# Reading the interface between a nanobody and ClpS

The surface this nanobody covers on ClpS, the ATP-dependent Clp protease adaptor protein from Agrococcus, combines strands, loops and part of a helix. An exposed tryptophan and leucine lie among charged and polar side chains. All structures and binding changes here come from computation, and none has been observed experimentally.

Target sequence: MSEVEQPSDTWSTVLWDDEVTLQPYVVHVLMHRFGLTRERALELMELAQRDGRAVVAHGAREEQEMHVAGLHGDGLLATLERAAS

Starting nanobody: QVQLQESGGGLVQAGGSLRLSCAASGNTFGILIWGWYRQAPGKEREFVAGINRRGKTTYADSVKGRFTISRDNAKNTVYLQMNSLKPEDTAVYYCAVLAPVVTGPLPYFQYWGQGTQVTVSS

Co-folded model of the target and the binder:
């Protein structure tokens, strides 16, 4: 790799739209798990609903693994994805 | 718990088409999300396309309009129709699913196939 842009270990927590989860609950989880404002949490929830999925956090792998596990524990659908370089 | 087998990869000229398949076996009733990812040489694995249980699809910007994800519930199989292929699409393509776990404290786990090679020559 001749040029360095972002660390290769940058990872994303991806929230997926799901057919049974109430919107206020999704907003609540995003606010409390990620420290987001209500406005930002609503924006991400709407993005996931509209596009099928949305990136809700990014950073170190271990942190994003914990976020994905936490979202799963909250009953939400999430995946861990490496950020593109 | 869930086993995935990709097929349909190969060598194709730029502008050509391929159709990838991913057959799921095991406890497939619980699959919530099907996805395709790819990893090109020297790059990290990236998202390509996904489909949920309601049939809602999502695509990476780089493949929108060229790739189509679909599924056949009777066969427990998802497909990736790849049209207008470019050399930049060359990668190992992986199928992945998000499905419930049988044991442990967490309700879901992401299962991965072994991958199928797609090579697009110019």
């Amino acid at each position: 790799m001749s040029e360095v842009e972002q660390p290769s270990d940058t990872w994303s927590t991806v929230l997926w739209d799901d057919e049974v989860t109430l919107q206020p609950y999704v907003v609540h989880v995003l606010m409390h798990r990620f420290g987001l404002t209500r406005e930002r949490a609503l924006e991400l929830m709407e993005l996931a609903q509209r596009d099928g999925r949305a990136v809700v956090a990014h950073g170190a792998r271990e942190e994003q693994e914990m976020h994905v596990a936490g979202l799963h524990g909250d009953g939400l659908l999430a995946t861990l994805e490496r950020a593109a370089s | 718990q869930v086993q995935l087998q990709e097929s349909g990869g190969g060598l194709v000229q730029a502008g050509g088409s391929l159709r990838l398949s991913c057959a799921a076996s095991g406890n497939t009733f619980g699959i919530l999300i099907w996805g395709w990812y790819r990893q090109a040489p020297g790059k990290e694995r990236e998202f390509v396309a996904g489909i949920n249980r309601r049939g809602k699809t999502t695509y990476a910007d780089s493949v929108k309009g060229r790739f189509t994800i679909s599924r056949d519930n009777a066969k427990n199989t998802v497909y990736l129709q790849m049209n207008s292929l470019k050399p930049e699409d060359t990668a190992v393509y992986y199928c992945a699913v998000l499905a419930p776990v049988v044991t442990g404290p967490l309700p879901y786990f992401q299962y991965w196939g072994q991958g199928t090679q797609v090579t697009v020559s110019s």

Residues are numbered sequentially along each chain, not by an antibody scheme. Each round makes replacements in the baseline, the best nanobody so far.

## Round 1: I33W and K56T

Suppose we introduce I33W and K56T. What happens to binding?

Result: Predicted binding falls sharply, and no reliable pose emerges.

In the baseline, I33 in CDR1 rests against target W16 and L77. K56 in CDR2 forms a salt bridge with target D17 and a hydrogen bond to the Q49 backbone. Tryptophan may crowd the first site, while threonine lacks the charge and reach for the second. Either could be responsible.

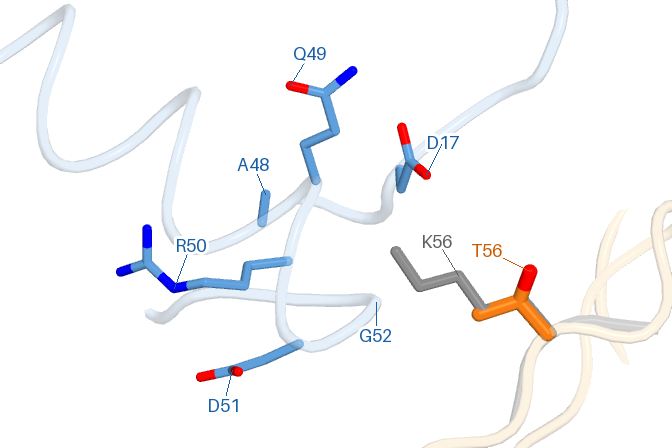
K56T laid onto the baseline pose near target D17, Q49 and G52, with the old side chain gray, the new one orange and target residues blue. The close-ups each come from a single predicted structure, whose polar contacts are dashed; a bond that most other predictions lack is treated as absent in the text.

## Round 2: N52D and P107G

Are N52D and P107G a good idea or a bad one for binding?

Result: A bad idea, since predicted affinity drops.

N52 in CDR2 only grazes target D17, and aspartate puts a like charge beside it. P107 in CDR3 lies against target H72, which glycine hardly reaches. Repulsion and lost packing plausibly outweigh a new hydrogen bond from the binder's Y108 backbone to H72.

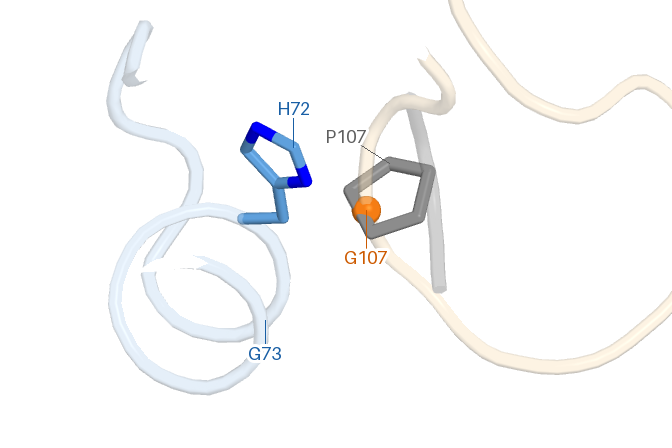
P107G beside target H72 and G73.

## Round 3: I33L, T58L and Y108W

How does a binder with I33L, T58L and Y108W compare with the baseline?

Result: It probably underperforms by a wide margin, and its placement is uncertain.

T58 in CDR2 touches target W16 and R53 and hydrogen-bonds to the D51 backbone, which a leucine side chain cannot do. I33 and Y108 both contact target L77, so reshaping them may also disturb that patch.

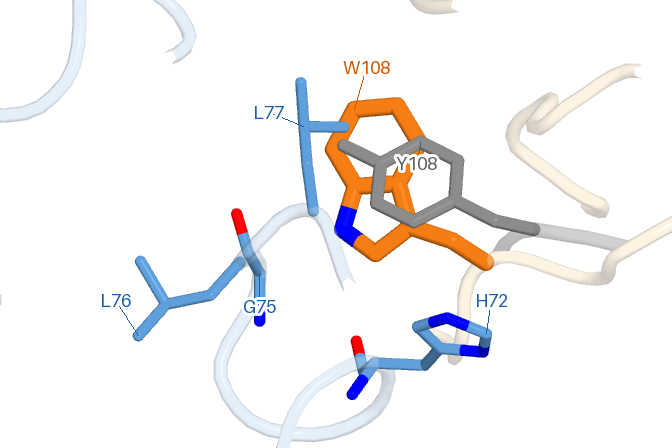
Y108W near target H72, G75 and L77.

## Round 4: T58D, L106M and Y108F

With T58D, L106M and Y108F, would the binder hold on more firmly?

Result: No, far less firmly in the prediction, with no dependable pose.

Aspartate brings negative charge to where T58 meets the target's D51 backbone. In CDR3, methionine alters L106's contact with target A69, and phenylalanine removes Y108's hydroxyl. We cannot separate these effects.

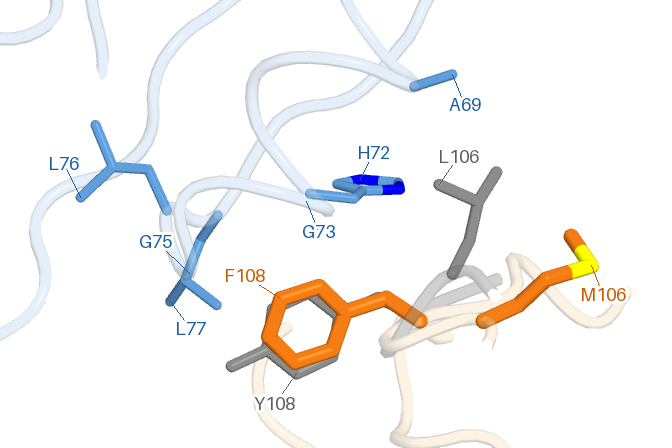
Y108F and L106M near target A69, H72 and L77.

## Round 5: Y108I

What happens to binding if we introduce Y108I alone?

Result: Predicted binding increases, and this design becomes the baseline.

Like tyrosine, isoleucine contacts target H72 and L77, but it adds G75 and a backbone-to-backbone hydrogen bond with H72. The binder's L106 also reaches G75, although P107 loses H72 and T58 loses W16. The compact, branched side chain seems to seat CDR3 better against the target's main chain.

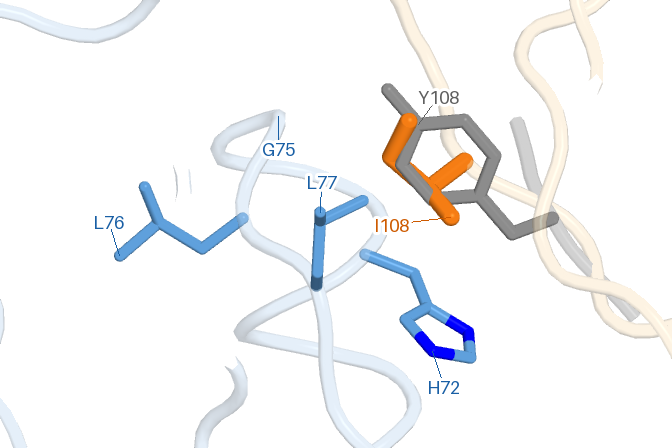
Y108I beside target H72, G75, L76 and L77.

## Round 6: I33F and I108N

Are I33F and I108N good or bad for binding?

Result: Bad. Predicted affinity plunges, and the pose is unresolved.

Both isoleucines lean on target L77. Phenylalanine adds bulk, and asparagine puts a polar amide against hydrocarbon, so either might spoil the fit.

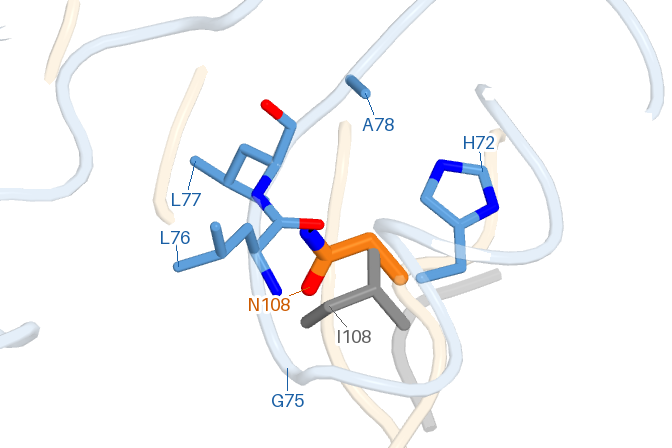
I108N near target H72, G75 and L77.

## Round 7: K56T, L98I and Q110L

How do K56T, L98I and Q110L measure up against the baseline?

Result: The variant probably falls far short, and it cannot be placed with confidence.

K56 now hydrogen-bonds to the target's R50 backbone, probably beyond threonine's reach. In CDR3, isoleucine moves the branch point of L98, which sits against target L77 and T79. Q110 only brushes target H72 and T79, so it has little contact to lose.

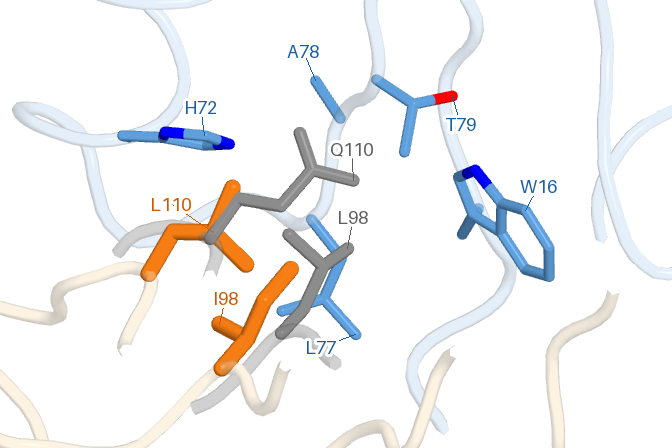
L98I and Q110L near target H72, L77 and T79.

## Round 8: K56L, T58I and L106Y

Would K56L, T58I and L106Y tighten the grip?

Result: No, the modelled grip is much weaker, with no trustworthy pose.

Leucine cannot supply K56's hydrogen bond. The other replacements enlarge T58, against target G52 and R53, and L106, against target D74 and G75. Both sites may lack room.

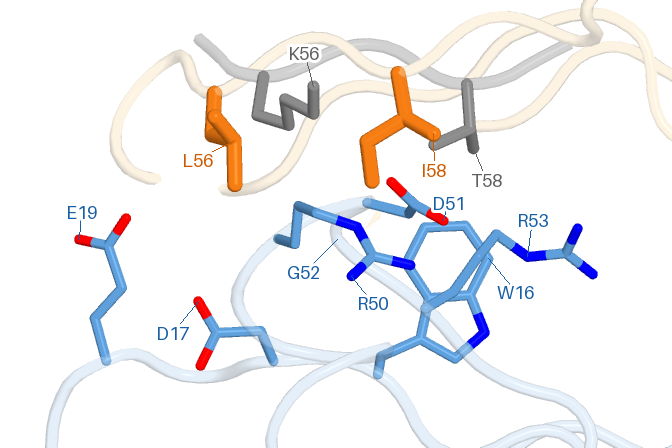
T58I and K56L near target R50, D51, G52 and R53.

## Round 9: L98Q

Suppose we make only L98Q. What does binding do?

Result: It is predicted to decrease greatly, and no convincing pose appears.

L98 lies against target L77 and T79. In this baseline, glutamine may give up that packing without finding partners for its amide.

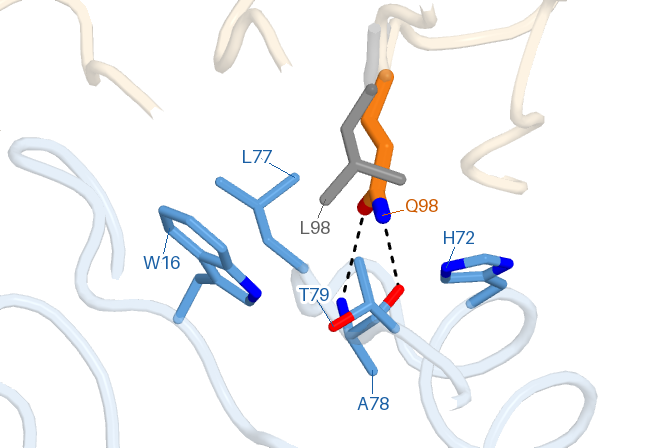
L98Q near target H72, L77 and T79.

## Round 10: N52Y

Is N52Y a good move or a bad one?

Result: A bad one. Expected affinity drops steeply, leaving the pose in doubt.

N52 scarcely meets target D17, so lost contacts explain little. A large ring may crowd the interface or distort CDR2.

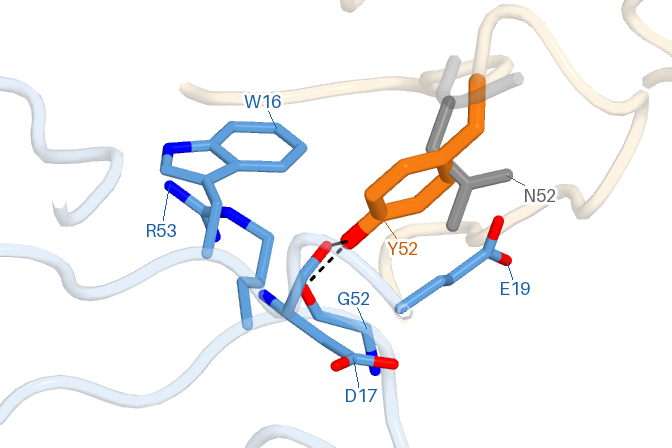
N52Y near target W16, D17 and E19.

## Round 11: T58G and V102P

Where do T58G and V102P stand relative to the baseline?

Result: This design probably outperforms it by a wide margin, and takes its place.

Glycine gives up T58's packing with target G52 and R53, and only skims W16 and R53. Position 102 in CDR3 has no steady contact before or after. The gains appear in the framework: E44 and the R45 backbone engage target R61, and E46 forms a salt bridge with target R82. Meanwhile the binder's F47 loses R53 and L98 loses T79. Removing a side chain may let the nanobody resettle, or proline may stiffen CDR3, but neither replacement is tested alone.

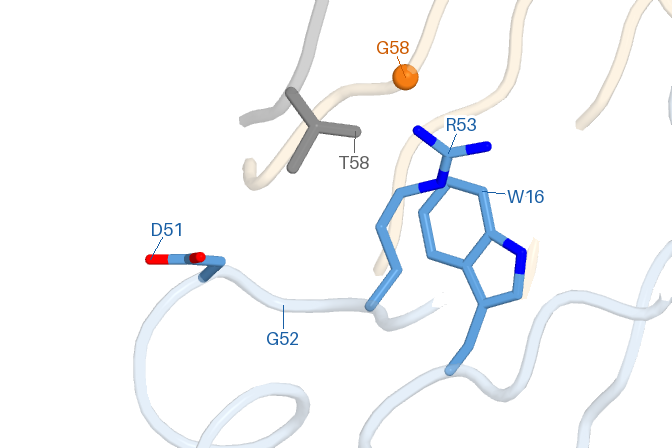
T58G beside target W16, G52 and R53.

## Round 12: L98Q

On this baseline, would L98Q give a firmer hold?

Result: No, a much weaker one is predicted, again without a secure pose.

L98 still rests on target L77, and a polar amide apparently cannot make up for that contact in these surroundings.

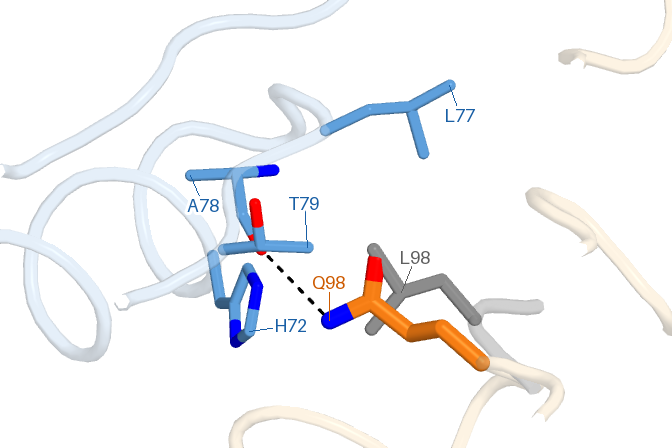
L98Q near target H72, L77, A78 and T79.

## Round 13: G50V and I108L

What becomes of binding with G50V and I108L?

Result: Computed binding decreases sharply, and the pose is unreliable.

G50 in CDR2 just touches target W16, so valine may collide with the ring. Leucine also reshapes I108's fit against target H72, G75 and L77.

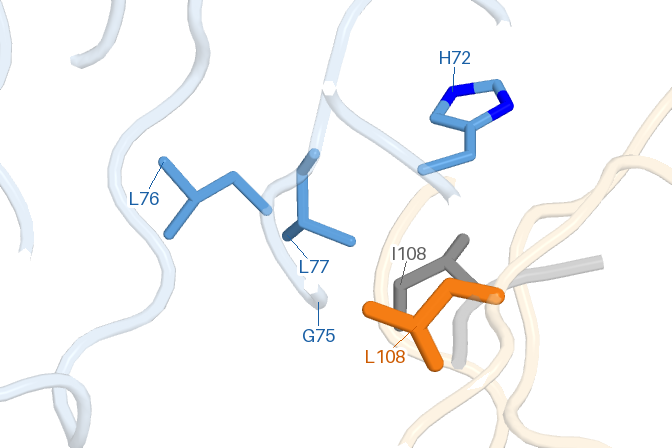
I108L laid onto the baseline pose near target H72, G75 and L77.

## Round 14: R54A, Y59R and L98M

Are R54A, Y59R and L98M a good idea for binding?

Result: No, predicted affinity falls a long way.

In CDR2, alanine loses most of R54's contact with target E19, along with a complementary charge. Position 59 remains marginal to target R53. Methionine at 98 trades target L77 for H72 and A78. The binder's N52 and K56 gain hydrogen bonds to the target backbone, but these apparently do not compensate.

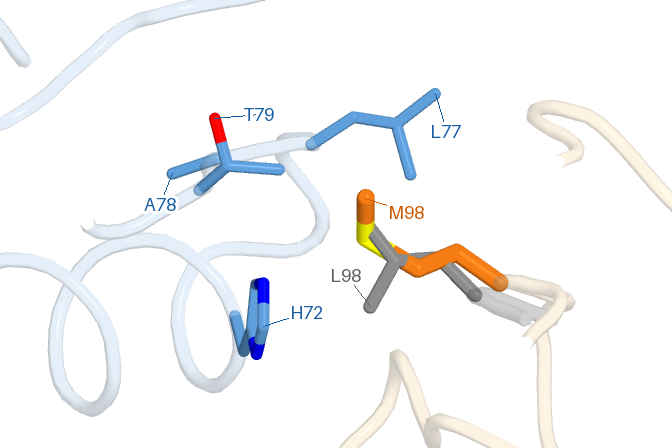
L98M near target H72, L77 and A78.

## Round 15: R54D and G58D

How should we rate R54D and G58D against the baseline?

Result: They probably do far worse, and no clear pose is found.

R54 lies against target E19, with D17 nearby, so reversing its charge invites repulsion. Aspartate at 58 also restores bulk beside target W16 and R53.

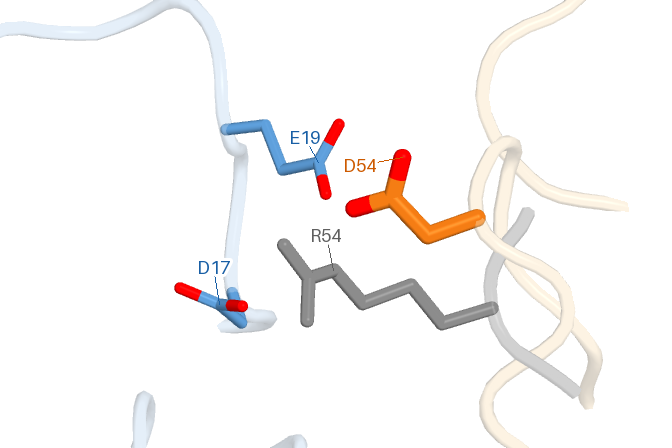
R54D near target D17 and E19.

## Round 16: L98Q, T103G and Q110E

Would L98Q, T103G and Q110E together hold the target more firmly?

Result: Yes, more firmly according to the prediction, and this becomes the baseline.

Q98 leaves target L77, lies against H72, and hydrogen-bonds to H72 and the A78 backbone. Position 103 has no steady contact either way, while E110 now brushes target H72. Since L98Q alone fares badly on the same baseline, its companions matter. Perhaps they let CDR3 bring the amide to its partners, though the contacts do not show how.

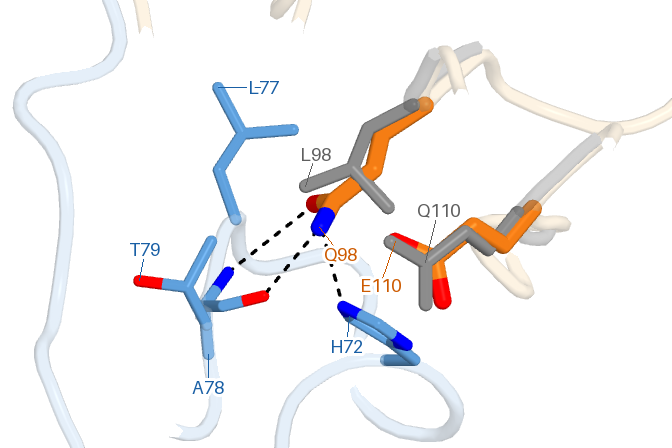
L98Q and Q110E near target H72, L77, A78 and T79.

## Round 17: Q98V and I108L

If we introduce Q98V and I108L, what happens to binding?

Result: Predicted binding decreases.

Valine still touches target H72 but loses glutamine's hydrogen bonds. L108 keeps the backbone bond to H72 yet loses target L76 and L77, and the binder's P107 loses G73. Both the polar and the packing losses probably contribute.

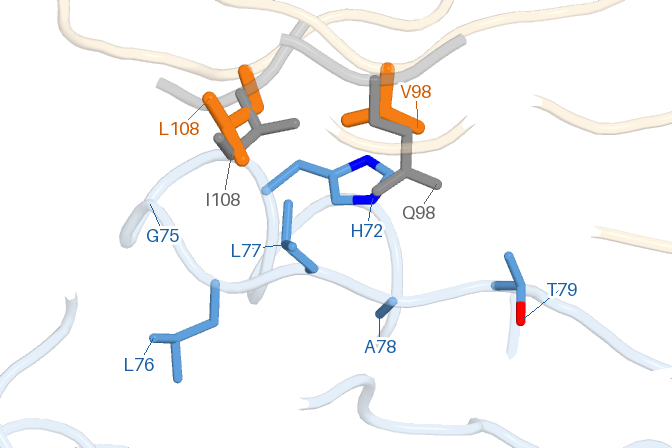
I108L and Q98V near target H72, L76, L77 and A78.

## Round 18: G50L

Is G50L good or bad for binding?

Result: Bad. Expected affinity collapses, and no credible pose remains.

G50 sits at the edge of target W16. This single replacement suggests there is little room for a side chain, consistent with the valine variant in round 13.

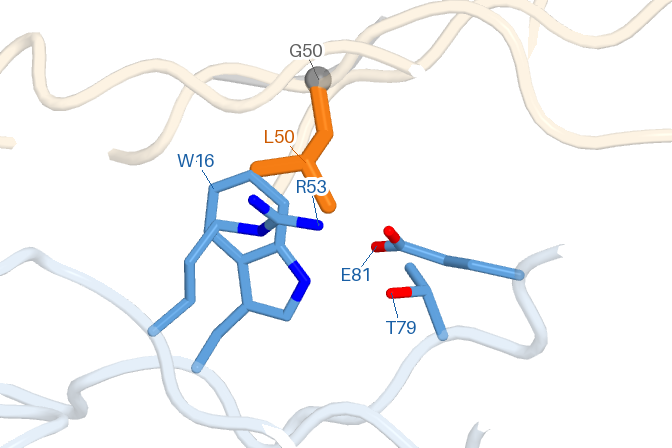
G50L laid onto the baseline pose near target W16, R53, T79 and E81.

## What this target wants from a binder

The best design comes from round 16 and carries T58G, L98Q, V102P, T103G, Y108I and Q110E. It is predicted to bind far better than the starting nanobody, with a confidently modelled interface.

Final nanobody: QVQLQESGGGLVQAGGSLRLSCAASGNTFGILIWGWYRQAPGKEREFVAGINRRGKTGYADSVKGRFTISRDNAKNTVYLQMNSLKPEDTAVYYCAVQAPVPGGPLPIFEYWGQGTQVTVSS

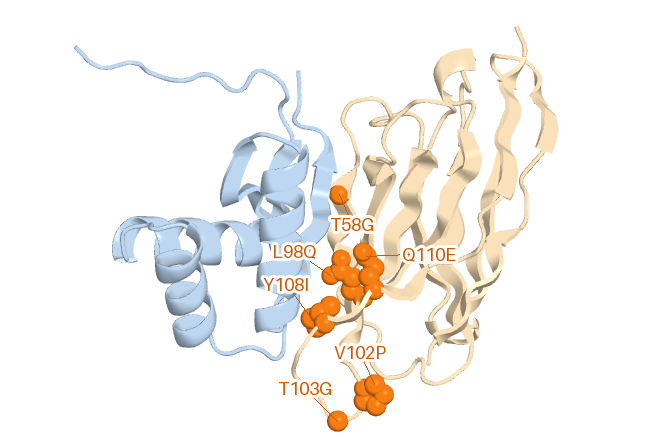
The final complex, with the target pale blue, the binder pale orange and side chains that differ from the start as orange spheres.

The predictions favor hydrophobic cover for target W16 and L77, supplied by the binder's L32, I33, F47 and I108. Isoleucine at 108 has the most direct support, packing from target H72 to L77 while its backbone bonds to H72. Glutamine at 98 suits target H72 and the A78 backbone, but is favored only alongside G103 and E110.

They also favor complementary charges: the binder's R54 against target D17 and E19, and its E44 and E46 against target R61 and R82. Near target W16, they favor glycine at binder position 50, and at 58 when paired with P102.

Variants that add bulk at binder positions 50 or 52, put acidic residues at 52 or 54, or replace I33 or K56 are all predicted to bind worse. Only G50L and N52Y among these are tested alone, so the others are cautions drawn from combinations.